# Substitutions in a nanobody designed against bacterial thioredoxin

The target is a bacterial thioredoxin: MDDLTSEAFQAGARNPEAVALVVFYAAWCAPSRLQVPVIDRLAEEFRGRVFVGQVNVDTEEALAEEFGARTLPTTVLLAGGEVVEILAGYQQEEFLRSYLDQILQSVAESDPAAPPGSS

The starting nanobody, numbered sequentially rather than by an antibody scheme: QVQLVETGGGLVQPGGSLKLSCAASGSISSDTILGWYRQAPGKQRELVATMLGDTPTDSEDSVKGRFTISRDNAKNTVYLQMNSLKPEDTAVYYCNAVNLYNGYDNYWGQGTQVTVSS

Folding the sequences together gives this model.
């Protein structure tokens, strides 16, 4: 996947109707580079349900500062445009999958359906 | 604490080979990424090759097929075999050890100079 600009981050990850997972990485940081293939797989698995992206901290310094991404990798989970969790360090794929499933379930339970038969 | 000491740098002609060594003091866990980086004058330090456990994990495109990372666990040493050297490989080469899950466990060697010149 391509690196997010600040504008793409705001449109995708901060979208009030989205669930998002964004990884902050650097080309010089080996653990953060190992995180990228993990989120590539999650992006495919959660296509259409979760916005998944990556941010290079060397090109998006202000965005990285906003999320305290001095420890790399840093994974940010968002729902409804708001931060749910900021995870420091490399995260296992199964942990991230479980957390995304949990967030998606929580959002679905909070989304009221139109009352049936109401007029 | 881990201390890292690089050896094996030097002057070599284009097309030549060198083998860099990085001796580690202290315990290296299976969750530690071992790696080689380089920094040419006036340039940013860049990743050359890394490994996790006994498995190579990443390498810079321009060195693929020419450089090989390996380790000898009995000697607590990591190596970089550099073949088909080019003038653009000239740099200070650094050994690095960083914990995959805890970036604060991040150690660097002092570096060793590699110069590729005719």
């Amino acid at each position: 996947m391509d690196d997010l600009t600040s504008e793409a981050f705001q449109a995708g990850a901060r979208n009030p109707e989205a669930v998002a997972l964004v990884v902050f990485y650097a080309a010089w940081c080996a653990p953060s580079r190992l995180q990228v293939p993990v989120i590539d797989r999650l992006a495919e698995e959660f296509r259409g349900r979760v916005f998944v992206g990556q941010v290079n901290v060397d090109t998006e310094e202000a965005l990285a500062e906003e999320f305290g991404a001095r420890t790399l990798p840093t994974t940010v989970l968002l729902a409804g445009g708001e931060v749910v969790e900021i995870l420091a360090g490399y995260q296992q794929e199964e942990f991230l999958r479980s957390y995304l499933d949990q967030i998606l379930q929580s959002v679905a339970e909070s989304d009221p359906a139109a009352p049936p038969g109401s007029s | 604490q881990v201390q890292l000491v690089e050896t094996g740098g030097g002057l070599v002609q284009p097309g030549g080979s060198l083998k860099l060594s990085c001796a580690a003091s202290g315990s290296i866990s299976s969750d530690t990424i071992l790696g080689w980086y380089r920094q040419a004058p006036g340039k940013q330090r860049e990743l050359v090759a890394t490994m996790l456990g006994d498995t190579p994990t990443d390498s810079e495109d321009s060195v693929k097929g020419r450089f090989t990372i390996s380790r000898d666990n009995a000697k607590n040493t990591v190596y970089l075999q550099m073949n088909s050297l080019k003038p653009e490989d000239t740099a200070v080469y650094y050994c690095n050890a960083v914990n995959l899950y805890n970036g604060y466990d991040n150690y660097w060697g002092q570096g060793t100079q590699v110069t590729v010149s005719s």

All structures and binding outcomes here are predicted by computation, and none has been measured.

## Trial 1: D58V

D58V, in the binder's CDR2, is predicted to bind far more weakly than the starting design, which remains the parent. D58 forms a salt bridge with target R33, whereas the valine variant cannot be placed reliably on the target. Valine has no charge to offer arginine, so the lost ion pair is a likely cause.

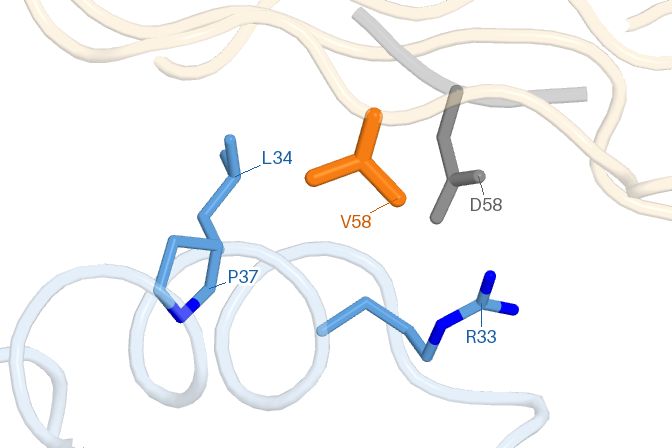
D58V with target R33, L34 and P37, showing the old side chain in gray, the new one in orange and target residues in blue. The close-ups each come from a single predicted structure, whose polar contacts are dashed; some don't hold up in repeat predictions, and the text doesn't count them.

## Trial 2: N106S

N106S leaves predicted affinity essentially unchanged and is not kept. Neither asparagine nor serine at this CDR3 position makes a lasting contact with the target.

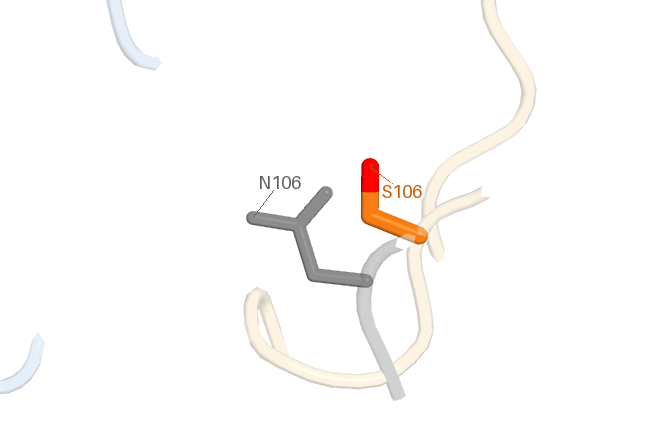
N106S, with no target residue near enough to draw.

## Trial 3: T50L/V98I

The pair T50L/V98I is computed to be strongly unfavorable. In the parent, T50 of CDR2 grazes target A30, and V98 of CDR3 rests against target P31. With both side chains enlarged, no dependable binding mode emerges. Crowding against the target helix is plausible, but the effect cannot be assigned to either substitution alone.

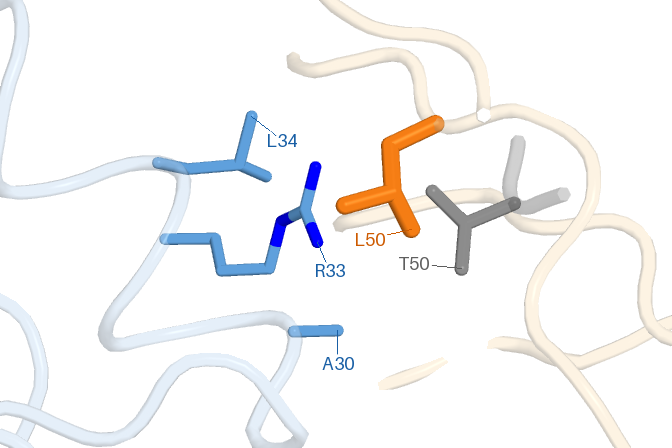
T50L with target A30, R33 and L34.

## Trial 4: T57A

With T57A in CDR2, predicted affinity rises, and this variant becomes the parent. Both threonine and alanine lie against target L34, so no new partner accounts for the gain. A small nonpolar methyl group may suit the leucine better than a branched side chain carrying a hydroxyl.

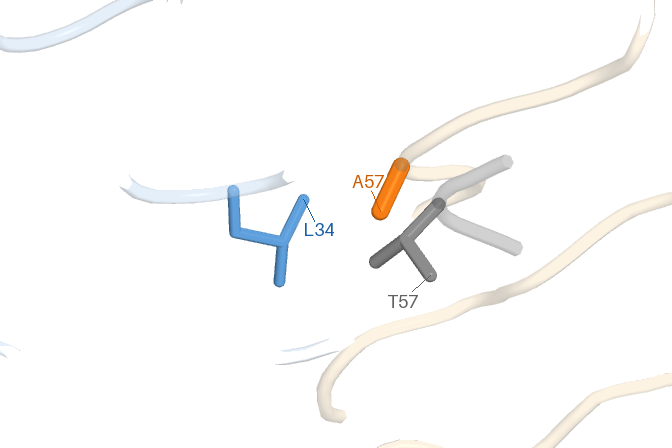
T57A beside target L34.

## Trial 5: I33W

I33W underperforms in silico by a wide margin. I33 of CDR1 nestles against target A30, P31 and L34, a nonpolar patch of helix, and the tryptophan variant has no trustworthy modelled arrangement. Tryptophan is also hydrophobic, so the problem is probably the size and shape of its rigid rings.

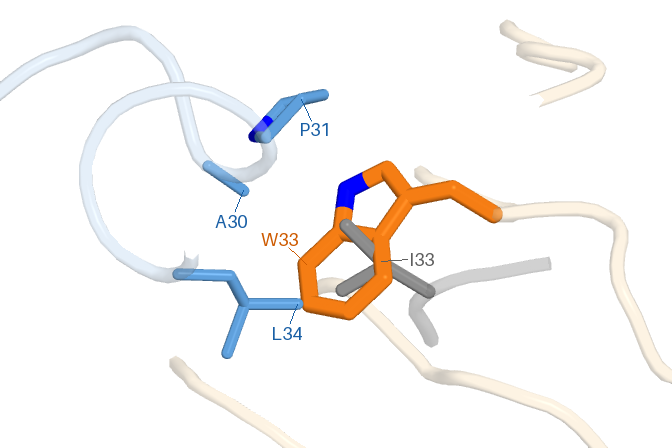
I33W with target A30, P31 and L34.

## Trial 6: L52F

L52F, in CDR2, is computed to be neutral, and the parent stays. Leucine and phenylalanine each only brush target L34, so the ring adds little. Framework Y37 loses its packing against target W28, with no evident net cost.

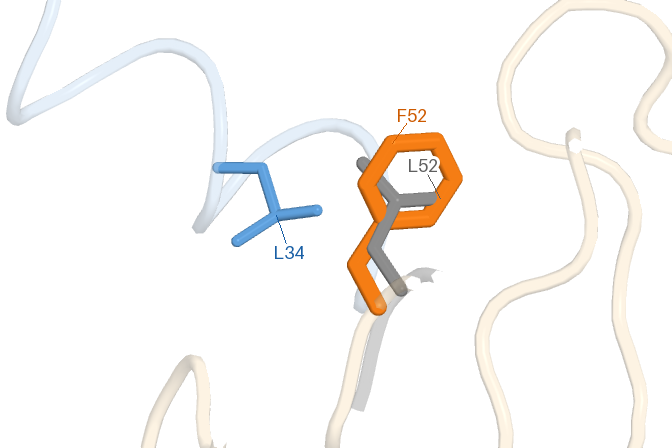
L52F near target L34.

## Trial 7: T50M

Predicted affinity falls with T50M. Where threonine only skims target A30, methionine presses against both A30 and L34. The added contact does not explain the decline, though fitting a long, flexible side chain here may cost more than the packing returns.

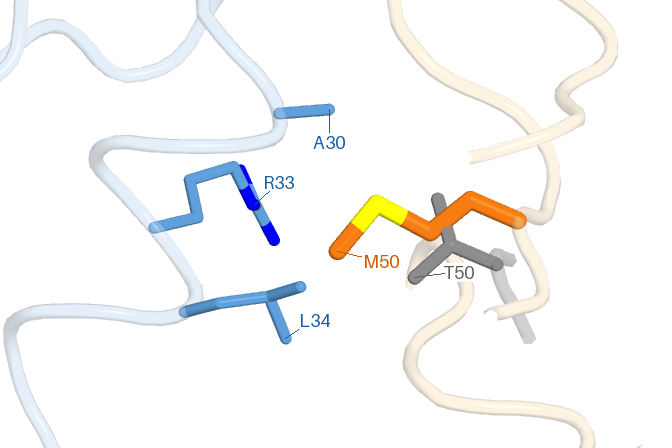
T50M with target A30, R33 and L34.

## Trial 8: V98D

V98D is predicted to bind much more weakly. Aspartate still meets target P31, as valine does, and binder L100 even gains a hydrogen bond between its backbone and that of target Y90. The likely penalty is taking a carboxylate out of water and placing it against a nonpolar proline ring.

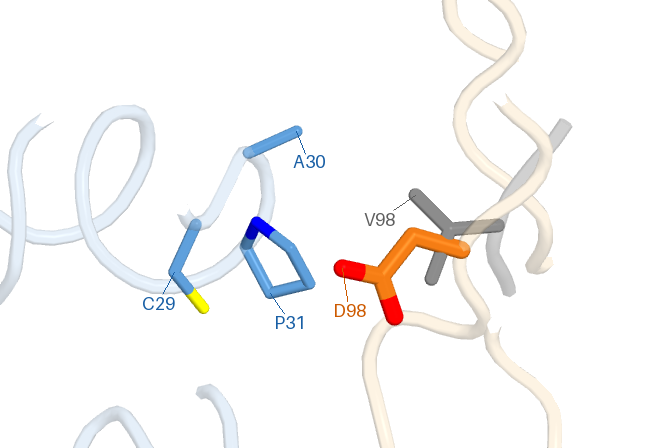
V98D with target C29, A30 and P31.

## Trial 9: D58G

D58G sharply lowers predicted affinity. The aspartate that pairs with target R33 is gone, and the model finds no convincing complex. Glycine and valine differ greatly in shape yet fare alike here, which points to the missing carboxylate as the shared cause.

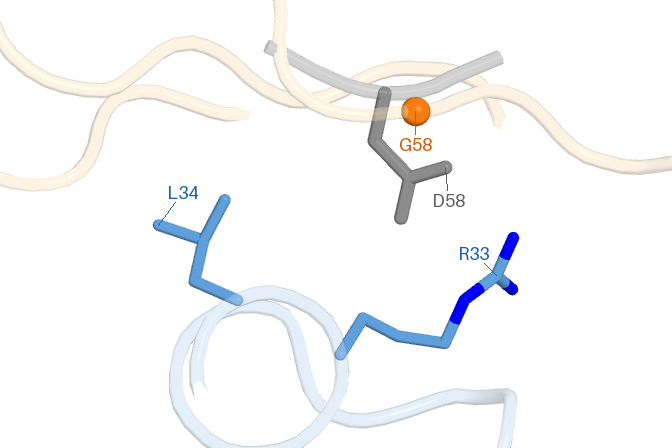
D58G with target R33 and L34.

## Trial 10: G103S/Y104S

G103S/Y104S, in CDR3, outperforms the parent in silico and replaces it. Position 103 has no stable target contact before or after, while position 104 gives up a glancing touch on target T71. Binder Y37 also stops packing against target W28. These contacts do not explain the gain, and neither substitution can be credited separately.

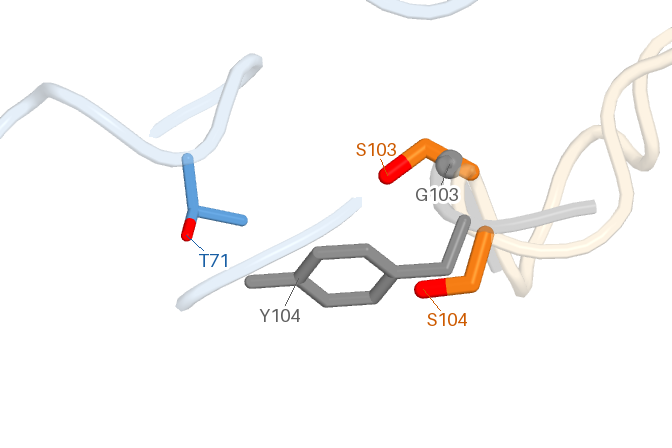
G103S/Y104S with target T71.

## Trial 11: A57T

The reversion A57T is computed to be unfavorable, so alanine stays. A57 sits snugly against target L34, but threonine now hardly reaches it, and framework L47 loses a contact that it makes with target A30 in the parent. Together with trial 4, this suggests that the smaller residue lets this face of the binder settle against the helix.

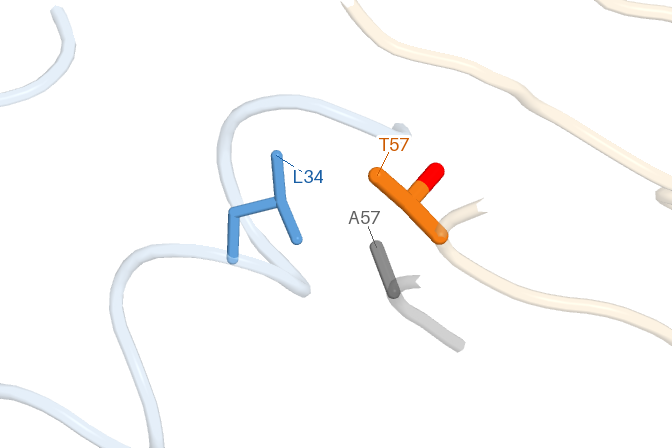
A57T beside target L34.

## Trial 12: L100V

Predicted affinity drops steeply with L100V in CDR3. Leucine spans target P31, L34 and Y90, whereas valine retains only Y90. Both are hydrophobic, so reach seems to matter: valine is one carbon shorter and apparently cannot bridge the target's helix and the neighboring loop.

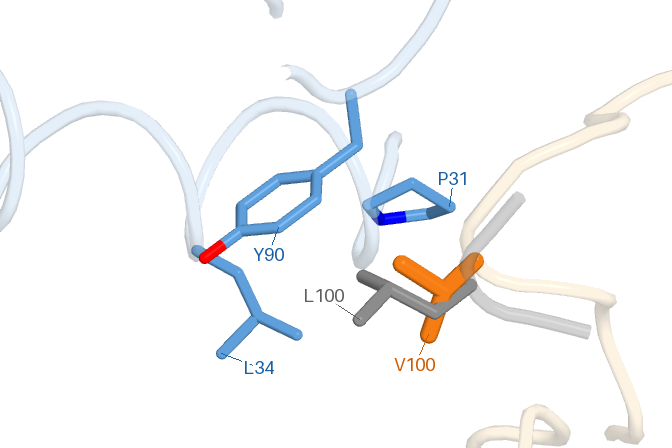
L100V with target P31, L34 and Y90.

## Trial 13: V98A

V98A greatly underperforms the parent in silico. Alanine keeps the contact with target P31, but binder Y37 loses its hydrogen bond to the backbone of target W28, and binder L47 comes away from target A30. Valine's bulk may seat the framework against the target. Taken with V98D, the result suggests that both size and nonpolar character matter here.

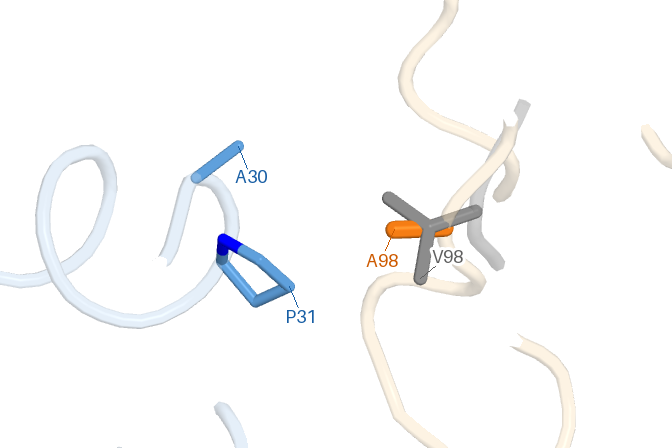
V98A with target A30 and P31.

## Trial 14: N106S

On the present parent, N106S is predicted to bind more tightly, and it is carried forward. Position 106 still has no persistent target contact. Elsewhere in CDR3, however, S103 gains a hydrogen bond to the backbone of target L72, while L100 lets go of target L34.

The effect appears indirect, perhaps a shift in the loop. In trial 2, where the same substitution is neutral, position 103 is a glycine with no hydroxyl to offer. That may explain the difference, although the two parents also differ at positions 57 and 104.

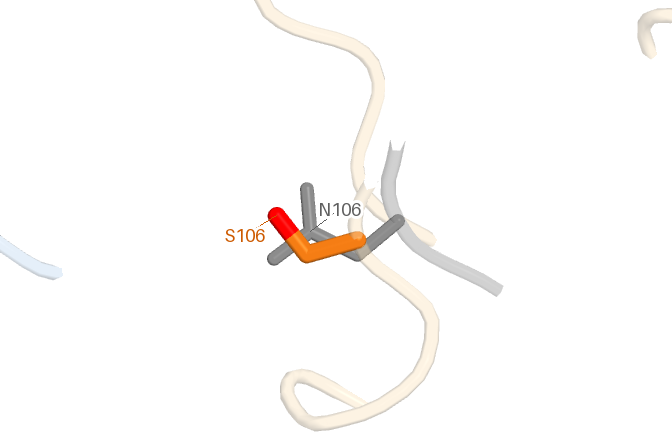
N106S, with no target residue within drawing range.

## Trial 15: S59H

S59H makes no appreciable difference to predicted binding, and the parent is retained. Serine and histidine at this CDR2 position both have only marginal contact with target R33.

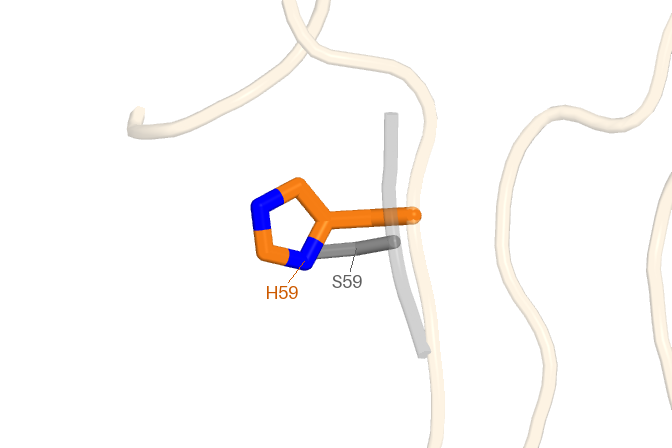
S59H, with no target residue close enough to show.

## Trial 16: S103D

S103D is predicted to bind more weakly. In the parent, serine lies against target P31 and hydrogen bonds to the backbone of target L72, while aspartate keeps just a faint contact with L72. A larger, charged group that cannot donate a hydrogen bond probably fits this spot less well than a hydroxyl.

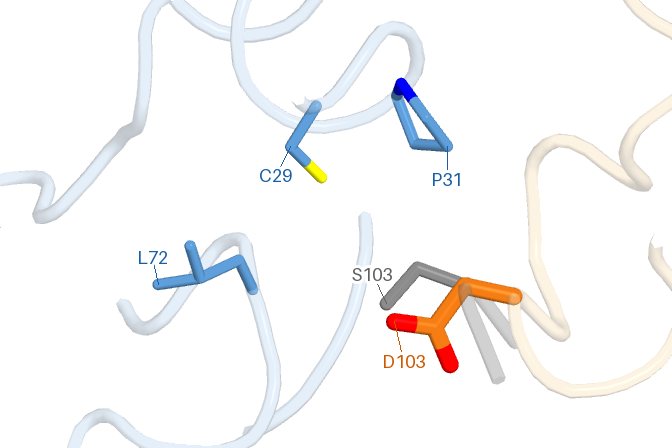
S103D with target C29, P31 and L72.

## Trial 17: S103G/S106D

S103G/S106D is computed to be unfavorable and is not kept. Glycine loses the serine's contacts with target P31 and L72, and position 106 stays out of contact. Binder L100 regains target L34, but this does not compensate. Loss of the serine hydroxyl is a reasonable explanation, though the new charge at 106 may also contribute.

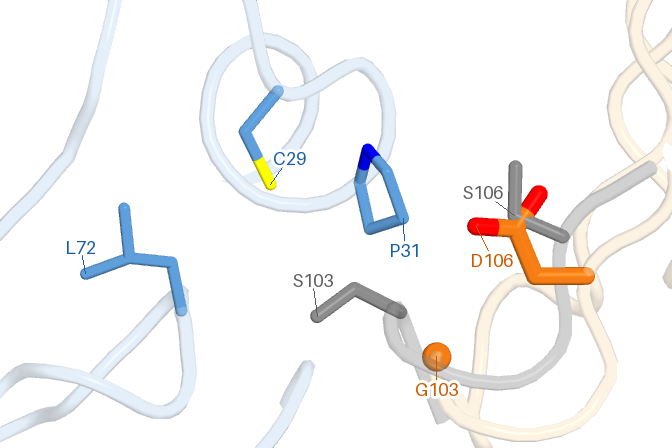
S103G/S106D with target C29, P31 and L72.

## The final design: T57A/G103S/Y104S/N106S

The best design overall comes from trial 14. Its interface is modelled with confidence, and it is predicted to bind far more tightly than the starting nanobody.

Its sequence is: QVQLVETGGGLVQPGGSLKLSCAASGSISSDTILGWYRQAPGKQRELVATMLGDTPADSEDSVKGRFTISRDNAKNTVYLQMNSLKPEDTAVYYCNAVNLYNSSDSYWGQGTQVTVSS

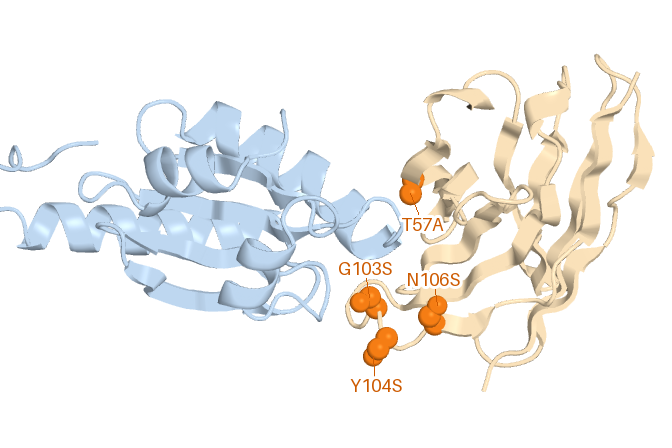
The whole final complex, with the target in pale blue, the binder in pale orange and side chains that differ from the start as orange spheres.

## What this target wants from a binder

The predictions favor nonpolar side chains of closely matched size around target A30, P31 and L34. On the binder, these are isoleucine at 33, a small alanine at 57, valine at 98 and a leucine at 100 long enough to link target P31 with Y90. Framework L47 adds packing against target A30 and R33.

Around this patch, the predictions favor specific polar partners, above all binder D58 opposite target R33. A small, neutral serine at binder position 103 suits the backbone of target L72, and their hydrogen bond appears once position 106 is also serine. Binder Y37 hydrogen bonds to the backbone of target W28, and binder Y101 leans on target Y90 while hydrogen bonding to Q92, though neither binder tyrosine is tested by substitution.

The predictions disfavor removing the charge at binder position 58, introducing aspartate at 98 or 103, shortening 98 or 100, and adding bulk at 33, 50 or 57. More contact does not always mean higher predicted affinity, and a substitution that is neutral in one parent can be worth retesting after its loop has changed.